The target is a bacterial DUF4242 domain-containing protein.

Target sequence: MAKFLIVHQVGKELTLEATKPIAKAVKANHSVDAYWIRSWYVREEGKLYCEWDAKDAESIRRVIDKAAPDFPTEGIYKLDDEFMINSESFR

Starting binder sequence: SQQDIAELERLRQQLRAARTQGAIRRVLRQAAVVARRVLRKNPRARSGEIARGLLRSIRRMLRSPRVTKKERPTFFVYLVIVALALQQ

Predicted complex (target, then binder):
């Protein structure tokens, strides 16, 4: 399992209520190989950033395609495990 | 309804295939018809709220002669989410 960042181009008018149907669909289609953790919305950029734990990018794409076909995905980025920096390490 | 969900899915596929401004705008006009119907049938439901947002976005964009590449993903978002809300 590795950490992934997914970027969706969702526009500047997304509301919290509008995210609930997609969130429910994603949770319903989770697999042992792909698990959505949390998301952040950057309204001024029109982008939704999603954190996933997954085996690979294809596993994430399968969940997304099943839950929300053609939901716009700008990119799926594998994060480097050795380059995860935490402030707690620098007291 | 299942008919509205199927129509939204068809429009999504048509939007995916659209390569010209005319084709895109034609799909958007059809999506406005569906959005208005969903809103009328579901005025207080989440699906109706989302359909209202879709309708507003379509109307705004049809006032312009061109739908930009930056704007196109937003319509996919609404088409997908309205259909999902109707299923739930």
């Amino acid at each position: 399992m590795a950490k992934f960042l997914i970027v969706h181009q969702v526009g500047k008018e997304l509301t919290l209520e509008a995210t609930k149907p997609i969130a429910k669909a994603v949770k319903a289609n989770h697999s042992v190989d792909a698990y959505w953790i949390r998301s952040w919305y950057v309204r001024e950029e029109g982008k939704l950033y999603c954190e996933w734990d997954a085996k690979d990018a294809e596993s994430i794409r399968r969940v997304i395609d099943k839950a929300a076909p053609d939901f716009p995905t700008e990119g799926i980025y594998k994060l480097d495990d050795e380059f995860m920096i935490n402030s707690e390490s620098f007291r | 309804s299942q008919q509205d969900i199927a129509e939204l899915e068809r429009l999504r596929q048509q939007l995916r295939a659209a390569r010209t401004q005319g084709a895109i705008r034609r799909v958007l006009r059809q999506a406005a018809v569906v959005a208005r119907r969903v809103l009328r049938k579901n005025p207080r439901a989440r699906s109706g709220e989302i359909a209202r947002g879709l309708l507003r976005s379509i109307r705004r964009m049809l006032r312009s002669p061109r739908v930009t590449k930056k704007e196109r993903p937003t319509f996919f978002v609404y088409l997908v989410i309205v259909a999902l809300a109707l299923q739930q």

All structures and binding effects here are computed, and confirming them would take experiments.

## Variant 1: A85K

Problem: The starting binder is the first working design, and its Ala85, in helix 4, rests against the target's Pro21. What is the likely effect of A85K?

Solution: Likely no real change in binding, so alanine stays. The binder adopts a different pose, in which Lys85 makes no lasting target contact. The small alanine contact appears dispensable.

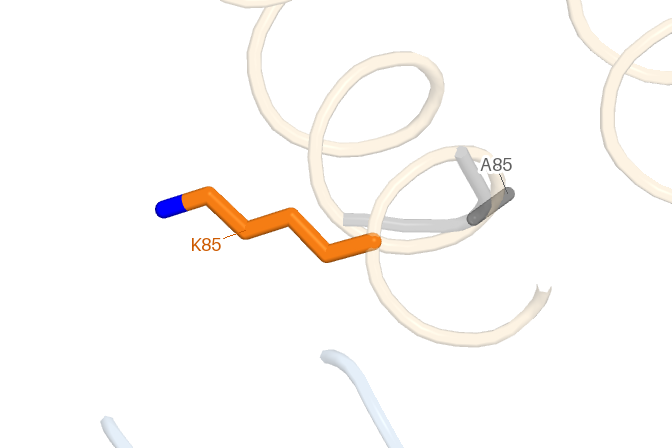
A85K, with the old binder laid onto the new pose, the old side chain gray and the new orange; target residues, blue in other close-ups, are too distant to be drawn. Throughout, dashed lines are the polar contacts of just the one model drawn; the text counts only contacts that most of the models share.

## Variant 2: V80W

Problem: Val80, in binder helix 4, packs against the target's Ala68 and Phe71. Should V80W bind worse than the working design?

Solution: Yes, it is predicted to bind worse, and valine stays. The variant cannot be placed reliably on the target. Tryptophan may be too bulky for the space valine fills.

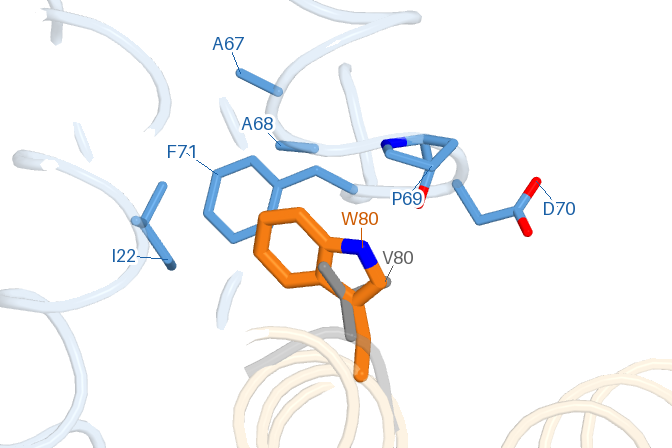
V80W among target residues including Ile22, Ala68 and Phe71.

## Variant 3: Y78H

Problem: Tyr78, in binder helix 4, only grazes the target's Glu13. Would Y78H help or hurt the interaction?

Solution: It is expected to hurt and is dropped. No dependable pose emerges, and tyrosine's faint contact does not explain the loss.

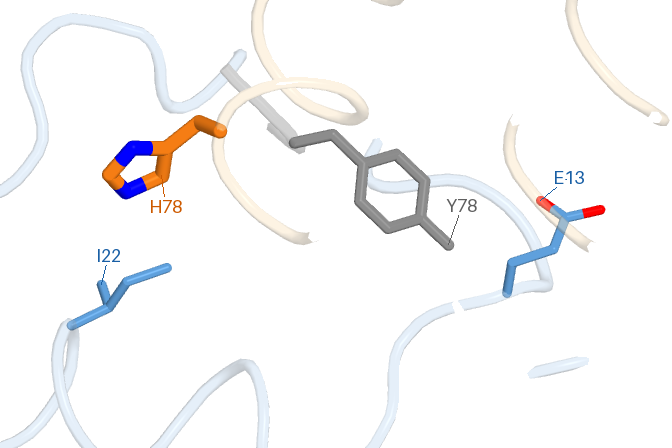
Y78H with the target's Glu13 and Ile22.

## Variant 4: S57F

Problem: Ser57, in binder helix 3, just reaches the target's Glu13. What is S57F likely to do?

Solution: It likely weakens binding, so serine stays. The binder's placement becomes uncertain. A large nonpolar ring may fit poorly beside the charged glutamate.

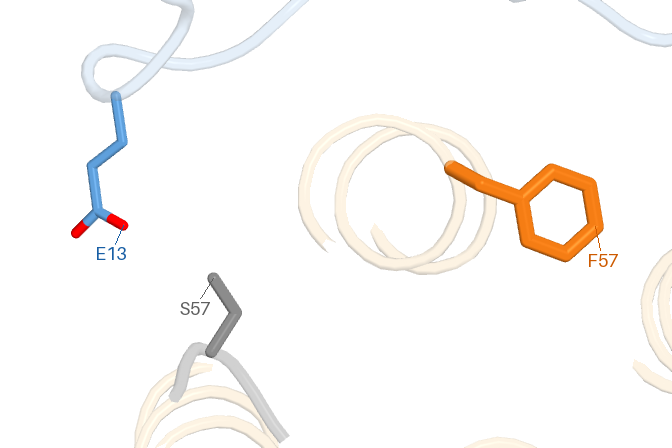
S57F laid onto the earlier design's pose, near the target's Glu13.

## Variant 5: I50T

Problem: Ile50, in binder helix 3, lies against the target's Ala18 and Pro21. In deciding what to keep, should we expect I50T to bind worse than the working design?

Solution: No, it should bind about the same, and isoleucine stays. The pose is uncertain, however, so it is unclear whether the smaller, more polar threonine preserves those contacts.

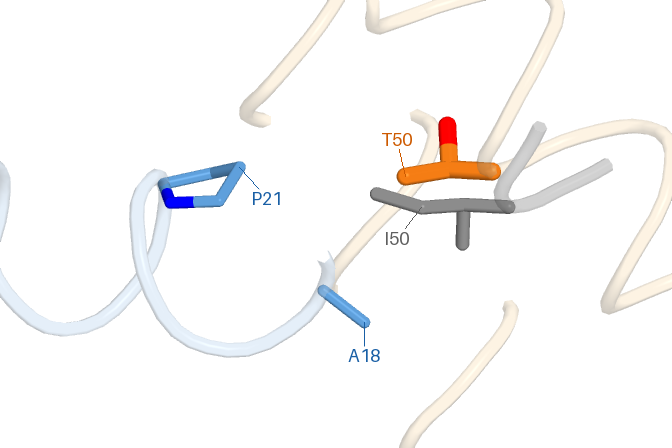
I50T with the target's Ala18 and Pro21.

## Variant 6: Y78E

Problem: Binder Tyr78 sits at the fringe of the target's Glu13. Would Y78E help or hurt?

Solution: It is predicted to hurt, and tyrosine stays. The variant has no well-defined pose. Repulsion from Glu13 could contribute, but histidine also fares worse here, suggesting that the tyrosine itself matters.

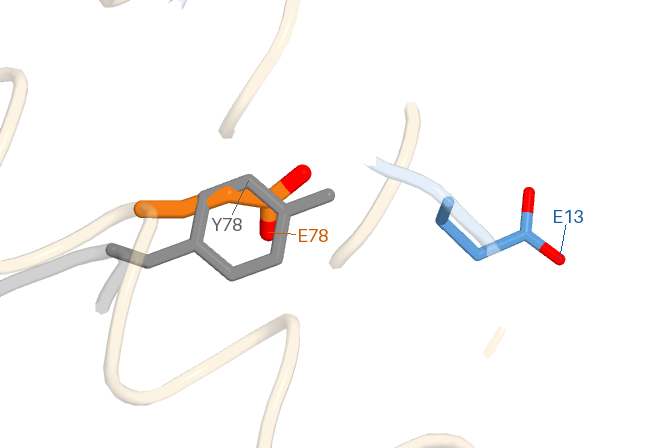
Y78E beside the target's Glu13.

## Variant 7: R46Q

Problem: Arg46, in binder helix 3, forms a salt bridge with the target's Glu17. It also packs against target Lys20 and Pro21, with the like charges of Lys20 and Lys24 nearby. What is the likely effect of R46Q?

Solution: Likely no real difference in binding, so arginine stays. Gln46 keeps only the Pro21 contact. Relief from repulsion may offset the lost salt bridge.

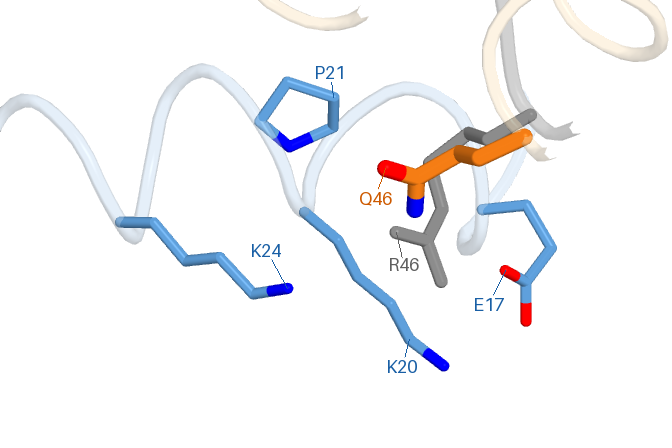
R46Q with the target's Glu17, Lys20, Pro21 and Lys24.

## Variant 8: R46L

Problem: Binder Arg46 still pairs with target Glu17 and leans on target Lys20 and Pro21. Should R46L bind worse than the working design?

Solution: Yes, weaker binding is predicted, and the change is dropped. No reliable arrangement of the complex emerges. Since glutamine is tolerated, this charged neighborhood may need a polar side chain more than a positive one.

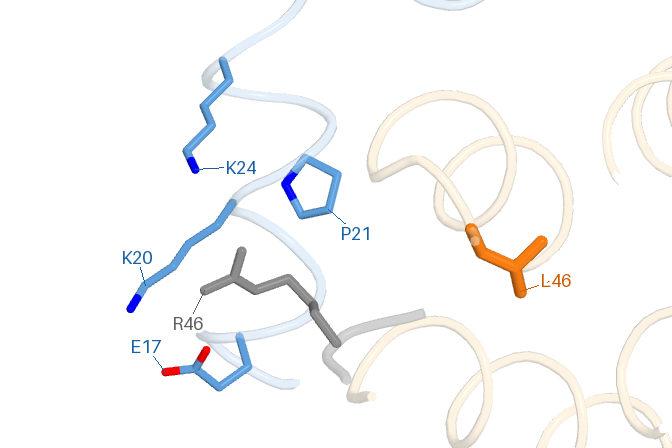
R46L laid onto the earlier design's pose, with the target's Glu17, Lys20, Pro21 and Lys24.

## Variant 9: R60E

Problem: Arg60, in binder helix 3, makes a salt bridge with the target's Glu13. Would R60E help or hurt?

Solution: Neither, really, according to the prediction, so arginine stays. Glu60 has no stable contact with the target. The original bridge probably contributes little, as is common for charge pairs exposed to water.

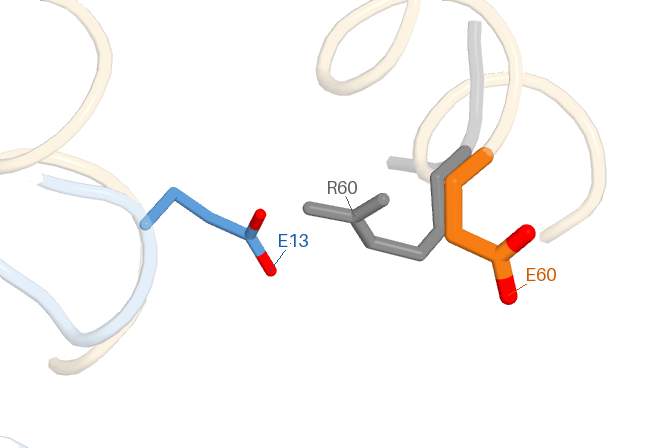
R60E with the target's Glu13.

## Variant 10: E49R

Problem: Glu49, in binder helix 3, sits near another negative charge, the target's Glu17. What is the likely effect of E49R?

Solution: Likely a gain in binding, and this becomes the working design. Arg49 packs against Glu17 and forms a salt bridge with it, plausibly turning repulsion into attraction.

Elsewhere, binder Arg46, Thr74 and Tyr78 gain packing against target Glu17, Glu13 and Ala18, respectively. Binder Pro73 loses touch with target Gln9 and Pro72, as does binder Val80 with target Ala68.

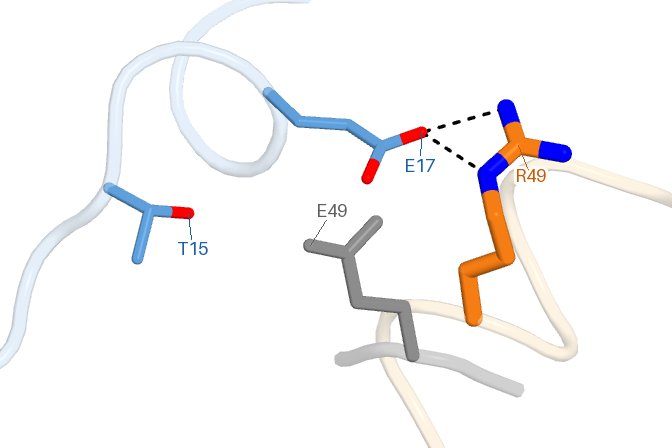
E49R with the target's Thr15 and Glu17.

## Variant 11: V77H

Problem: Val77, in binder helix 4, nestles among the target's Val10, Phe71 and Pro72. Should V77H bind worse than the working design, which now carries E49R?

Solution: Yes, it is predicted to bind far worse and is dropped. The variant finds no convincing pose. Histidine is probably too large or too polar for this hydrophobic patch.

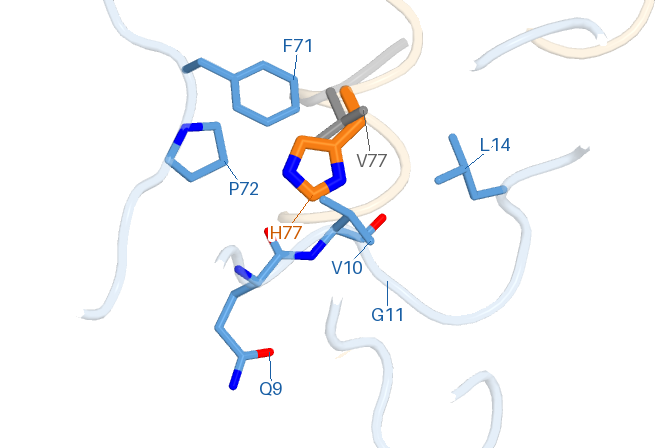
V77H laid onto the earlier design's pose, with target residues including Val10, Phe71 and Pro72.

## Variant 12: I50K

Problem: Binder Ile50 covers Ala18 and Pro21 on a target helix. Would I50K help or hurt?

Solution: It is expected to hurt badly, so isoleucine stays. The binder can no longer be positioned with confidence. Neutral threonine is tolerated in the starting design, so the trouble may be a long, charged side chain against a nonpolar surface.

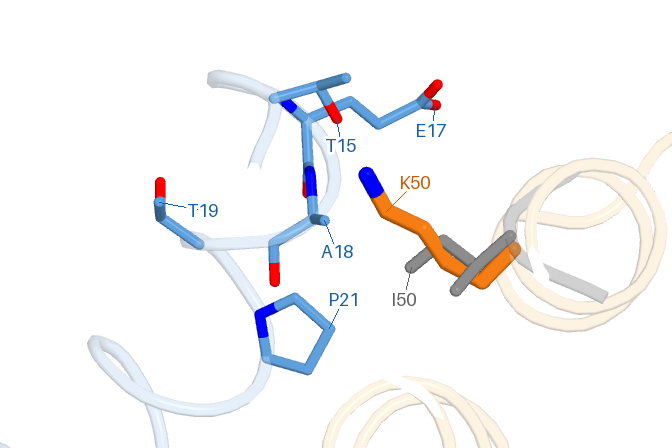
I50K laid onto the earlier design's pose, with target residues including Ala18 and Pro21.

## Variant 13: L84E

Problem: Leu84, in binder helix 4, presses against the target's Pro21 and Ile22. What is L84E likely to do?

Solution: It likely causes a large loss in binding, and leucine stays. The resulting pose is unreliable. Glutamate presumably gives up hydrophobic packing and pays a penalty for burying its charge.

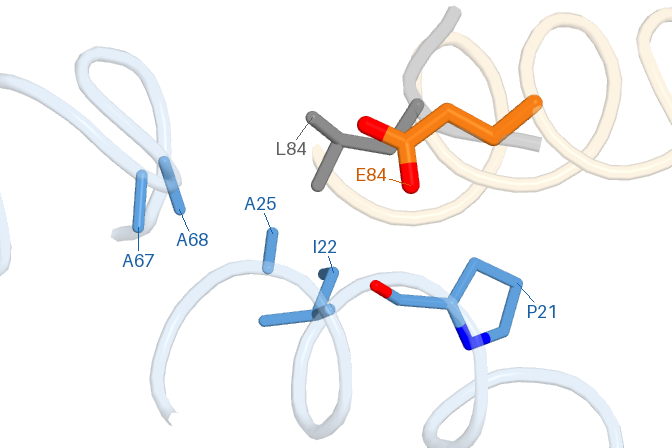
L84E with target residues including Pro21, Ile22 and Ala25.

## Variant 14: V77A

Problem: Binder Val77 contacts the target's Val10, Phe71 and Pro72. Should we expect V77A to bind worse than the working design?

Solution: No, it should bind better, and V77A joins E49R in the working design. Ala77 keeps the Phe71 and Pro72 contacts but no longer reaches Val10. Binder Pro73 regains target Gln9 and Pro72, while binder Thr74 trades target Glu13 for Val10. Binder Phe76 and Tyr78 lose their packing against target Pro72 and Ala18, respectively.

A smaller side chain may let helix 4 settle more comfortably, which would also fit the poor result with histidine.

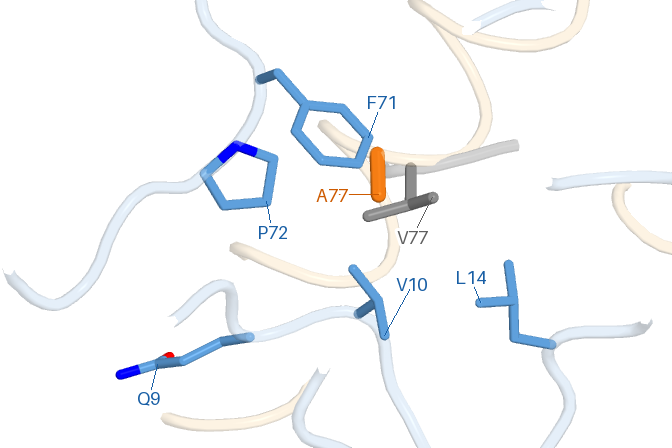
V77A with target residues including Val10, Phe71 and Pro72.

## Variant 15: R12Y

Problem: Arg12, in binder helix 1, lies against the target's Asp70 and forms a salt bridge with it. Would R12Y help or hurt?

Solution: It is predicted to hurt greatly, so arginine stays. No trustworthy pose emerges. Neutral tyrosine cannot replace the charge pair, which may anchor helix 1 to this target loop.

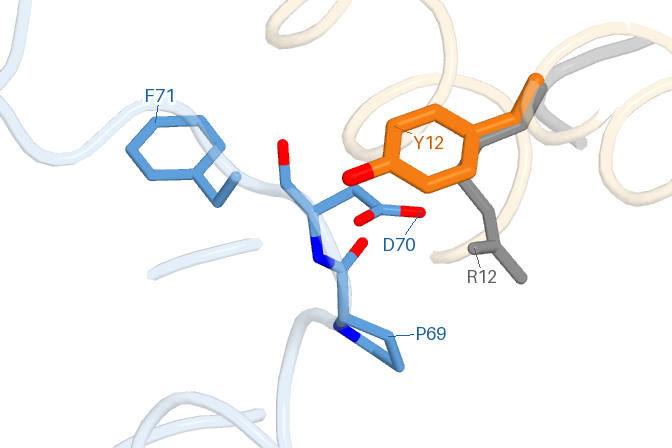
R12Y laid onto the earlier design's pose, with the target's Pro69, Asp70 and Phe71.

## Variant 16: T74V

Problem: Thr74, in binder helix 4, now rests on the target's Val10 and Gly11. What is the likely effect of T74V?

Solution: Likely a gain in binding, and the change is kept. Val74 touches the same residues, so the contacts alone do not explain the gain. Valine has a similar shape with a methyl in place of the hydroxyl, which probably suits nonpolar Val10 better.

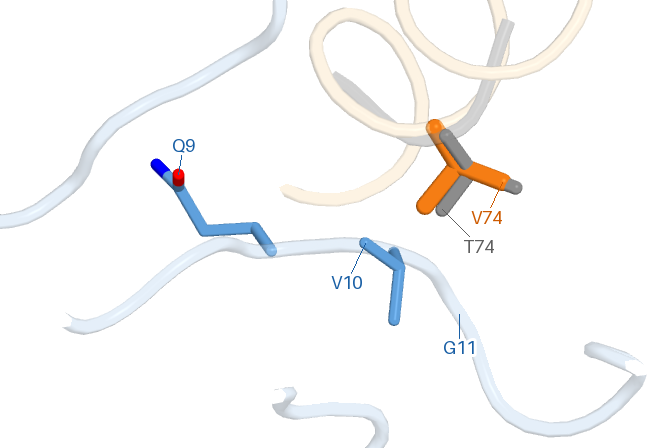
T74V with the target's Gln9, Val10 and Gly11.

## What this target wants

The best design overall carries E49R, V77A and T74V, and is predicted to bind far better than the start, with a confidently modelled interface.

Final binder sequence: SQQDIAELERLRQQLRAARTQGAIRRVLRQAAVVARRVLRKNPRARSGRIARGLLRSIRRMLRSPRVTKKERPVFFAYLVIVALALQQ

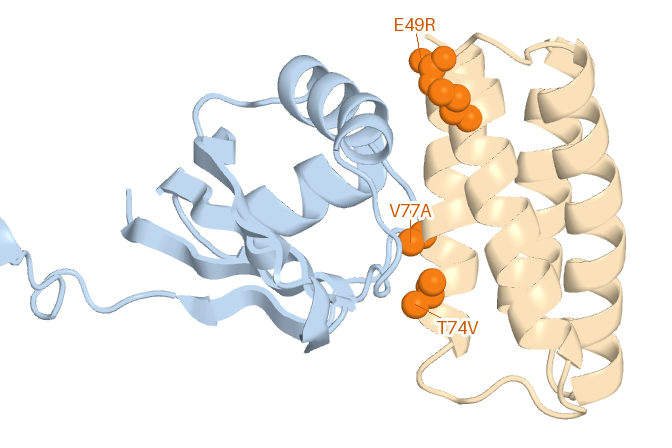
The final complex, with the target pale blue, the binder pale orange and side chains that differ from the start as orange spheres.

The predictions favor a nonpolar, carefully sized face on binder helix 4. Val74 meets target Val10 and Gly11, small Ala77 meets target Phe71 and Pro72, and Val80 meets target Ala68 and Phe71. Binder Ile81 and Leu84, with Ile50 from helix 3, cover the target helix around Ala18, Pro21 and Ile22, although Ile81 is never varied. Binder Tyr78, which ends up hydrogen bonded to the backbone of target Glu13, is preferred over histidine or glutamate.

Around that face, the predictions favor arginine at binder positions 12 and 49, opposite target Asp70 and Glu17, and a polar side chain at binder position 46. Binder Arg16 also pairs with Asp70 but is untested, while the bridge from binder Arg60 appears optional.

The predictions disfavor bulky rings at binder positions 57, 77 and 80, lysine at 50, glutamate at 84, leucine at 46 and tyrosine at 12.